Researcher: How can a small helical binder cover a site where greasy side chains lie among charged ones, without burying polar groups that lose water and gain no partner? The target is the Required for excision 1-B domain containing protein from Syngnathidae, possibly just one domain of it, and the binder has 79 residues.

Target sequence: MVSTDFKAVVQRFYQLQSERLETYRLFEEGHEAYLKTGPHYDFEHYKQLVHQITLAFNGISKEVLDIKDKFQLHLDRPDLSDHIDKLQCKEKHKLQLTAQLQLARQRAQDHPEDQEASQEKIQQLKHEIIKTQEALSEIMQDFKYDSEEGD

Starting binder: MSERWKKAKAKLRYLGSYIPEEELEEILEELEEGIEEDPELLDKIIKVLEKVSKPQEKIKEEPLKLLKKMIKNIYGEEE

Here is the predicted structure of the unmutated complex.
């Protein structure tokens, strides 16, 4: 088994996480633009945004799972495979919270008469996202430590 | 002036945000004076606001369905 193959797989894994962060940035930017079309929302444009974002996240997730299988089945690194399982679980949760935040922001905009309750919900979701991102950071630190120690 | 009018006014400001602020405030003042002369006008305004809101509530439901489908597609079924 070639050492450069292991390093290339780990490098690709980090590249995919960077692409995931960029995909979140584009999603948030596009949703902000959608909110600005209110109260007569351009839902067709939003649908196209969600479609494009889905293709990007799907591509990233598929490659991450392929890398997980390489660690598990071909590189004899079930420890790194397990970290990727934990990562994917938390990334699903982060995306769920991101979607909930988008809906809460639209509701807040559509119901300015309920601004205090709306801001409370938005802050709650932002805090949950921060906690999920902290958990993701811990998983990535463990992955990095294990990948470097095994070398 | 009632809490009902306060909430209705906030909604009217949101829906009329494309109207210049000075013109919008003049309209709101005229409505407020009309409500003082005929309190039933507030009920009519609220009824209109409810009718306008029905299509927007449906639009909000469509983003929920779309986002649920996205997550299912990427990470599989919700468990």
């Amino acid at each position: 088994m070639v050492s450069t193959d292991f390093k290339a797989v780990v490098q690709r894994f980090y590249q995919l996480q960077s692409e995931r962060l960029e995909t979140y940035r584009l999603f948030e930017e596009g949703h902000e633009a959608y909110l600005k079309t209110g109260p007569h929302y351009d839902f067709e444009h939003y649908k196209q945004l969600v479609h494009q974002i889905t293709l990007a996240f799907n591509g990233i997730s598929k490659e991450v799972l392929d890398i997980k299988d390489k660690f598990q089945l071909h590189l004899d690194r079930p420890d790194l495979s397990d970290h990727i399982d934990k990562l994917q679980c938390k990334e699903k949760h982060k995306l769920q919270l991101t979607a909930q935040l988008q809906l809460a922001r639209q509701r807040a905009q559509d119901h300015p008469e309920d601004q205090e309750a709306s801001q409370e919900k938005i802050q709650q979701l932002k805090h949950e996202i921060i906690k999920t991102q902290e958990a993701l950071s811990e998983i990535m630190q463990d992955f990095k430590y294990d990948s470097e120690e095994g070398d | 002036m009632s809490e009902r009018w306060k909430k209705a006014k906030a909604k009217l400001r949101y829906l009329g945000s494309y109207i210049p602020e000075e013109e919008l405030e003049e309209i709101l003042e005229e409505l407020e004076e009309g409500i003082e002369e005929d309190p039933e006008l507030l009920d009519k305004i609220i009824k209109v606001l409810e009718k306008v809101s029905k299509p927007q509530e449906k639009i909000k439901e469509e983003p929920l369905k779309l986002l649920k489908k996205m997550i299912k597609n990427i990470y599989g079924e919700e468990e």

Modeller: The site is mostly helical, with flanking loops. The binder lays its third helix along the target's helices, while its first helix meets the loops. All structures here are predicted, and the binding outcomes are computed from them, not measured.

Researcher: Each round mutates the parent, the best design so far. What does L15M do?

Modeller: It is expected to leave affinity about the same. Leu15, in the binder's first helix, rests against the target's loop residue Pro39, whereas the more flexible methionine finds no stable partner. That contact seems to contribute little, and the parent stays.

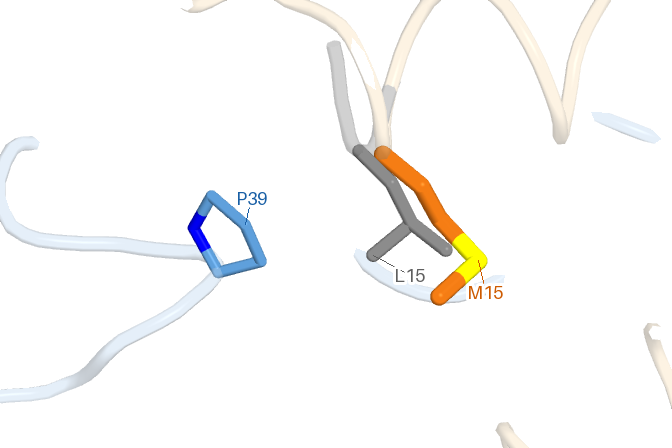
L15M near target Pro39, with the old side chain gray, the new one orange and target residues blue. In every panel, a dashed line is a polar contact in that particular model; the description keeps to bonds found in a majority of the models.

Researcher: And Y75D, at the end of the third helix?

Modeller: This mutation is expected to reduce affinity. Binder Tyr75 hydrogen-bonds to target Arg20 and lies against Glu91, Lys92 and Leu95. With aspartate, the binder cannot be placed reliably. A short, charged side chain probably cannot replace the ring's broad surface, so tyrosine stays.

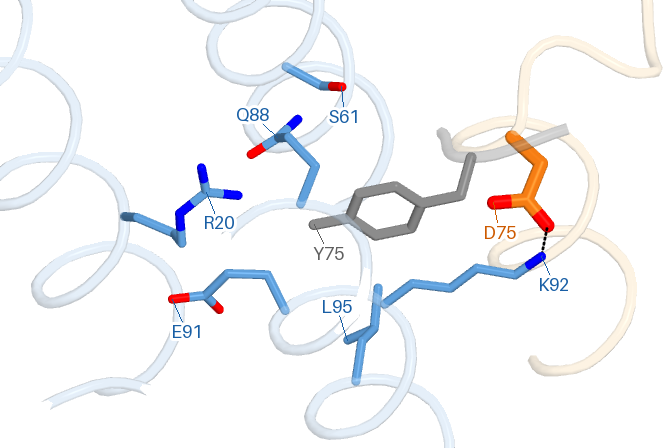
Y75D among target Arg20, Glu91, Lys92 and Leu95.

Researcher: What about L66F, I74F and Y75E together?

Modeller: They are expected to reduce affinity sharply, and are dropped. In the parent's third helix, Leu66 nestles among target Phe43, Tyr46, Lys47 and Val50, and Ile74 meets Thr54 and Phe57. The variant has no dependable bound arrangement. The new rings may crowd these sites while glutamate sacrifices Tyr75's packing, but their effects cannot be separated.

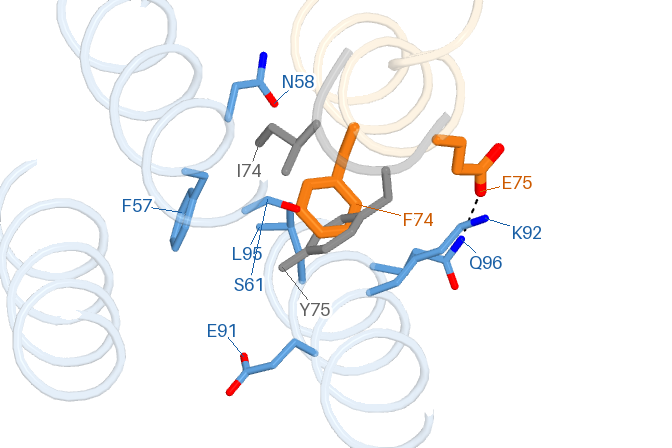
I74F and Y75E near target Phe57, Glu91, Lys92 and Leu95.

Researcher: How do E57L, E62R and E79L fare?

Modeller: Expected affinity hardly moves. In the third helix, Leu57 loses glutamate's faint touch on target His111, while Arg62 keeps the contact with target Phe43 and adds a salt bridge to Glu44. In the binder's tail, previously unengaged position 79 now meets target Gln96 and Gln100, and its neighbours gain polar contacts. Perhaps these are too exposed to pay off. The parent is unchanged.

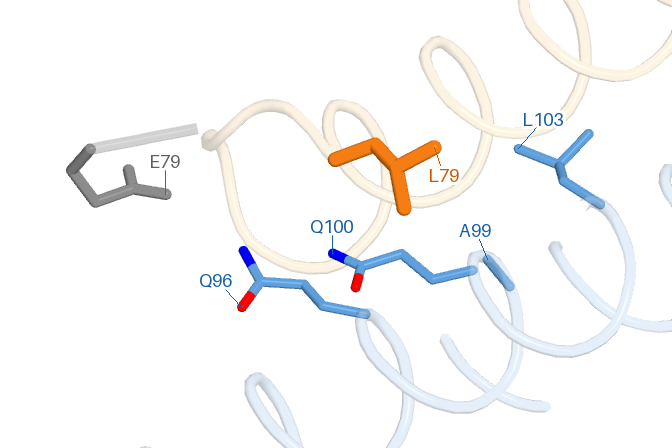
E79L near target Gln96 and Gln100, with the old binder laid onto the new pose.

Researcher: Back at position 15, what does L15I give?

Modeller: No real change in affinity is expected, so leucine remains. Like methionine, isoleucine lets go of target Pro39. Binder Lys60 gains contact with target Asp110, while binder Tyr14 slips off Pro112. Position 15 appears tolerant of these hydrophobic swaps.

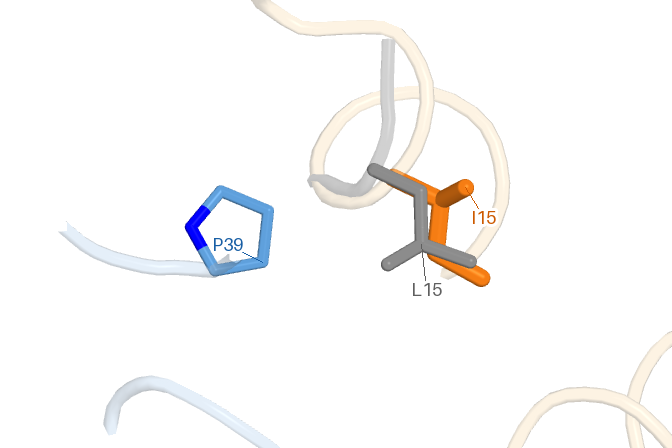
L15I beside target Pro39.

Researcher: And the same exchange in reverse, I74L?

Modeller: That is expected to reduce affinity, and is not kept. Binder Ile74 fits against target Thr54 and Phe57, but the leucine version yields no trustworthy placement. Leucine has the same atoms and branches farther from the backbone, so this spot probably reads shape as well as greasiness.

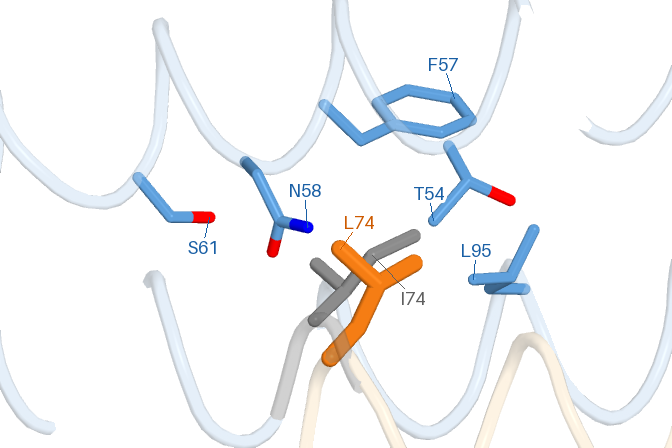
I74L beside target Thr54 and Phe57.

Researcher: What follows from L66F, M70Y and E78R?

Modeller: The set is expected to reduce affinity greatly, so the parent stands. Binder Met70, midway along the contact stretch of the third helix, reaches target Phe27, Val50, Thr54 and Leu95; Glu78 in the tail only grazes Lys92 and Gln96. The variant's position on the target is uncertain. Rigid rings at 66 and 70 may be too bulky, though no single mutation can be blamed.

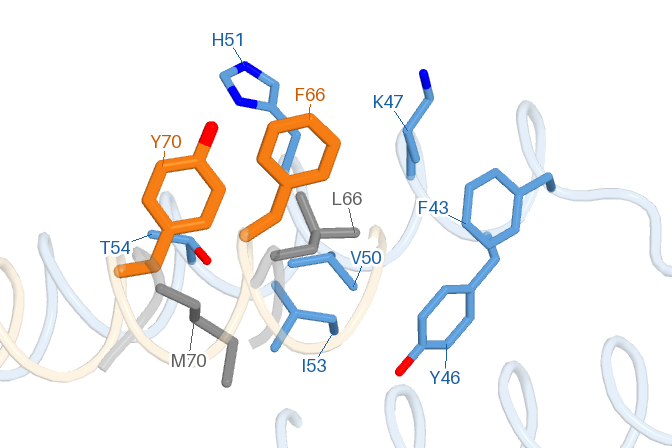
M70Y and L66F near target Phe43, Tyr46, Val50 and Thr54.

Researcher: What happens with K60M?

Modeller: It is expected to enhance affinity. Lys60, in the binder's third helix, hydrogen-bonds to target His111. Methionine gives that up and settles against Leu103 and Gln106. An uncharged chain of similar length plausibly covers that leucine without the cost of drawing a charge out of water. This becomes the parent.

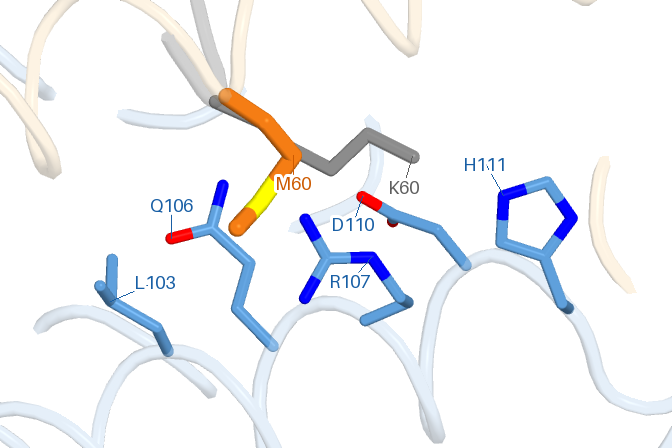
K60M among target Leu103, Gln106 and His111.

Researcher: One helical turn along, what about L64I?

Modeller: Affinity is expected to stay level. Either side chain at binder position 64 touches target Leu103, and binder Met60 additionally reaches Arg107 in the variant. This position seems less particular about branching than 74. Leu64 is retained.

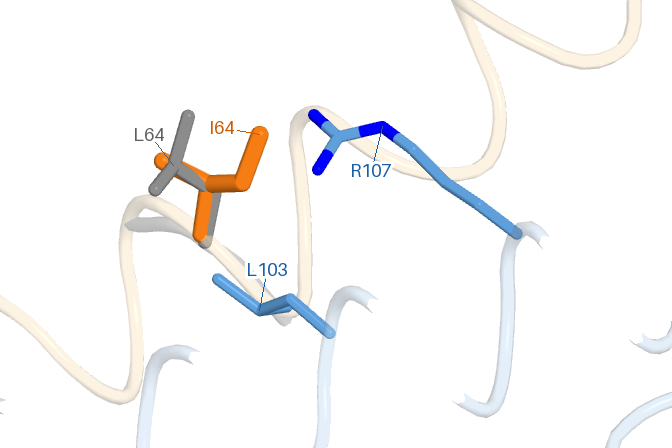
L64I beside target Leu103 and Arg107.

Researcher: How does M70I compare with the parent?

Modeller: Here the mutation is expected to reduce affinity. Binder Ile70 keeps target Val50 but loses Phe27, Thr54 and Leu95. It is hydrophobic but shorter and branched, and probably cannot reach across the pocket, so methionine stays.

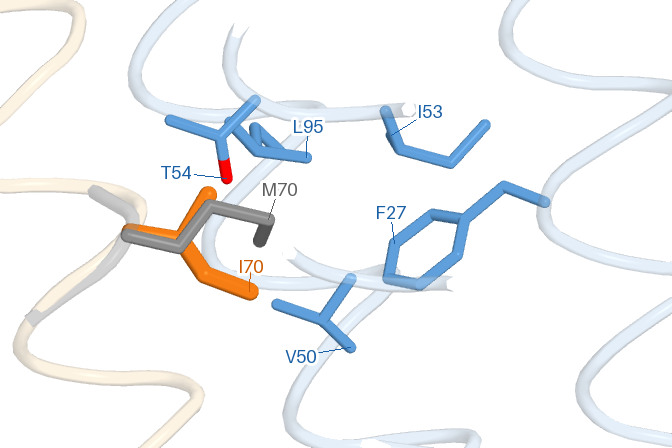
M70I among target Phe27, Val50, Thr54 and Leu95.

Researcher: What do K11Q, Y14K and E57D do?

Modeller: Together they are expected to reduce affinity, and are discarded. In the parent's first helix, Lys11 hydrogen-bonds to the backbone of target Asp110 and touches Glu113. Binder Tyr14 lies against target Pro39, Gln109, Asp110 and Pro112, hydrogen-bonding to Tyr41 and Asp110, while binder Glu57 has no lasting partner. No convincing complex emerges. Losing the ring between the loops is a plausible cause, but it is not isolated.

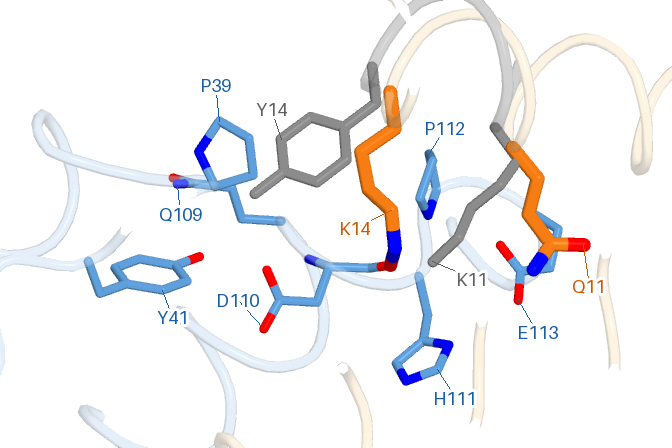
Y14K and K11Q near target Pro39, Tyr41, Asp110 and Pro112.

Researcher: And M70Q?

Modeller: Glutamine is expected to reduce affinity. Of methionine's target partners it keeps only Thr54, and binder Leu66 comes away from Phe43, Tyr46 and Lys47. Gains along the first helix, including a salt bridge from binder Lys7 to target Asp114, do not compensate. Glutamine has similar length but a polar tip, so alongside M70I this suggests the pocket needs both reach and hydrophobicity. Met70 remains.

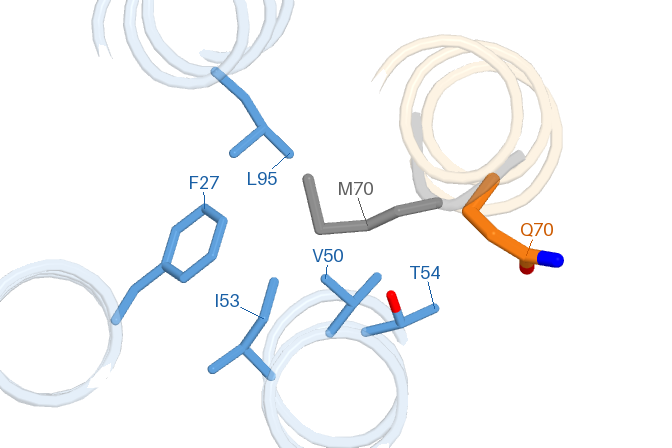
M70Q among target Phe27, Val50, Thr54 and Leu95.

Researcher: Where do M60F, L66H and E78A lead?

Modeller: The combination is expected to reduce affinity. Binder Phe60 holds target Leu103 but loses Gln106, His66 keeps Phe43 and Lys47 but loses Tyr46 and Val50, and Ala78 gives up a hydrogen bond to Gln96. Some contacts appear elsewhere. Polar histidine may suit its largely greasy niche poorly, though any of the mutations could contribute. None is carried forward.

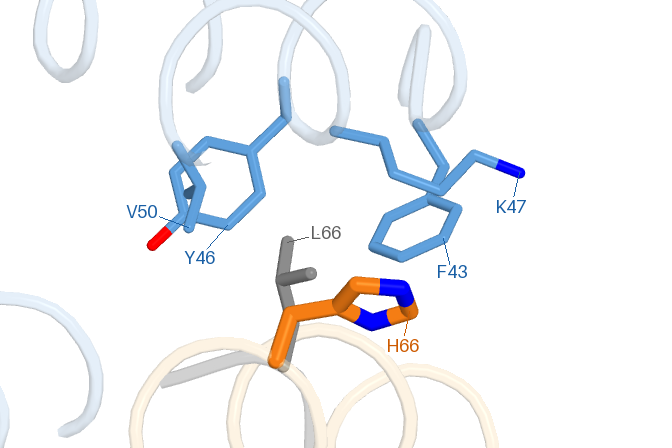
L66H among target Phe43, Tyr46, Lys47 and Val50.

Researcher: What of Y14H, L66V and Y75N?

Modeller: They are expected to reduce affinity by a wide margin, and the parent is kept. Each shrinks a well-packed binder side chain: Tyr14 at the target's loops, Leu66 by target Val50, and Tyr75 by target Leu95. The bound arrangement becomes unreliable, possibly because several anchors weaken at once.

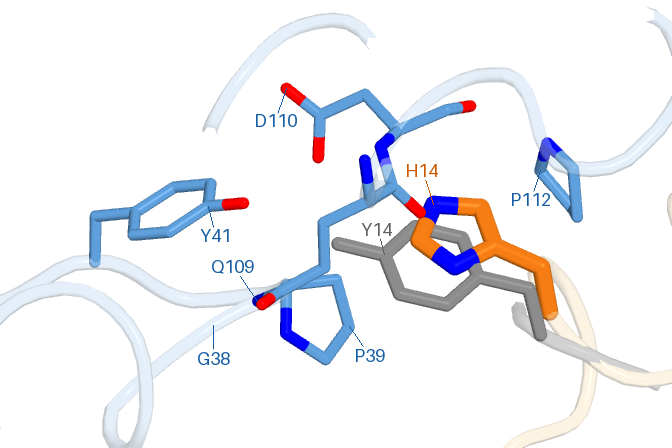
Y14H near target Pro39, Tyr41, Asp110 and Pro112.

Researcher: What does P63G do within the third helix?

Modeller: The change is expected to enhance affinity. Binder Pro63 presses on target Phe43 and Leu103, which glycine only brushes. Meanwhile binder Gln56 gains contact with target Asp110, Met60 reaches Arg107, and Tyr14 hydrogen-bonds to Gln109. Local contacts do not explain the gain, but removing proline's rigid ring may let the helix seat better. This is the new parent.

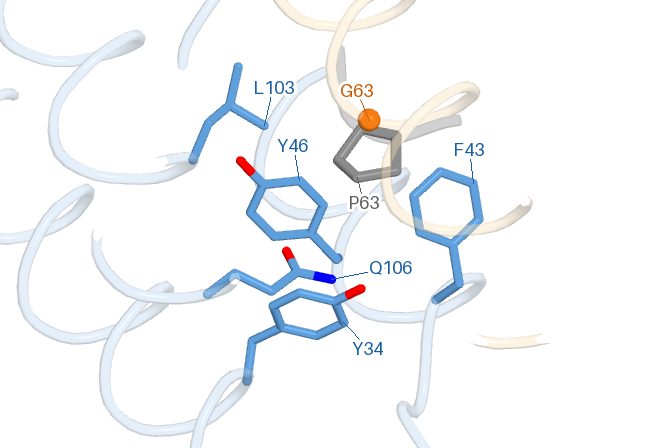
P63G near target Phe43 and Leu103.

Researcher: And E30A, Q56I and I59A?

Modeller: This set is expected to enhance affinity, and is carried forward. In the third helix, Ile56 keeps glutamine's contact with target Asp110 and adds Pro39, while Ala59 retains target Tyr41 but releases Phe43. Position 30, in the binder's second helix, has no steady target partner before or after. Alanine may make room as isoleucine adds nonpolar contact, but the credit belongs to the group.

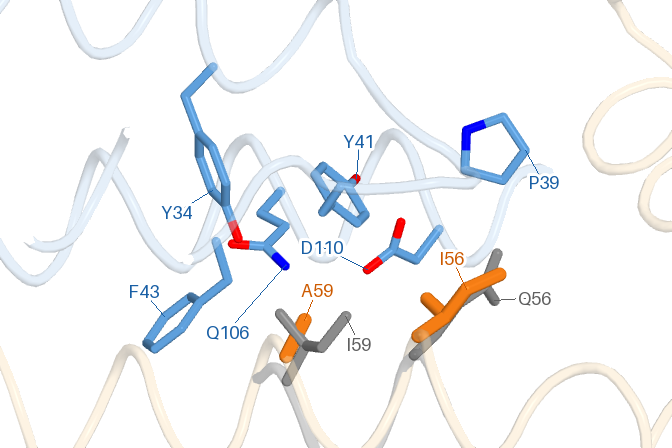
I59A and Q56I near target Pro39, Tyr41, Phe43 and Asp110.

Researcher: Which design comes out best overall?

Modeller: That one, carrying E30A, Q56I, I59A, K60M and P63G. Its modelled interface is confident, and its predicted affinity is far higher than the starting binder's.

Final binder: MSERWKKAKAKLRYLGSYIPEEELEEILEALEEGIEEDPELLDKIIKVLEKVSKPIEKAMEEGLKLLKKMIKNIYGEEE

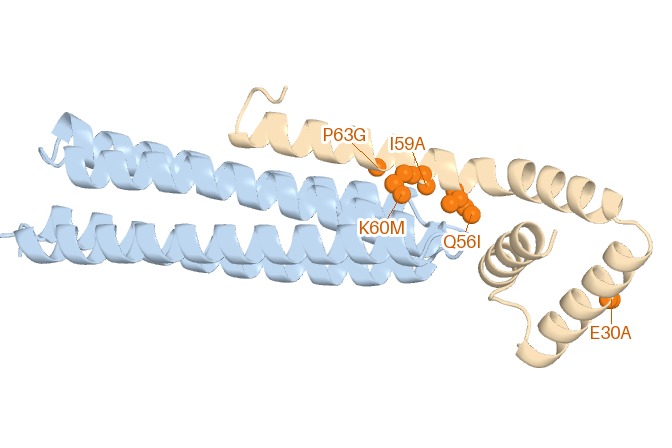
The whole final complex, with the target pale blue, the binder pale orange and side chains that differ from the start as orange spheres.

Researcher: So what does this target want from a binder?

Modeller: The predictions favor a hydrophobic stripe of closely fitted shapes along the binder's third helix. Single mutations support a long, nonpolar methionine at 70 for the target's Phe27 and Leu95 pocket, isoleucine at 74 against Phe57, and tyrosine at 75 against Leu95. They also favor methionine over lysine at 60, beside target Leu103, and glycine over proline at 63.

Binder Leu66 by target Phe43, Tyr14 between the target's loops, and Ile56 with Ala59 are favored too, though only on evidence from combined mutations. Binder positions 15 and 64 tolerate the similar hydrophobic residues tried, and added peripheral salt bridges bring no evident predicted gain. The predictions argue against a branched or polar substitute at 70, altered branching at 74, a small acid at 75, and combinations that put bulky rings into the core of the stripe.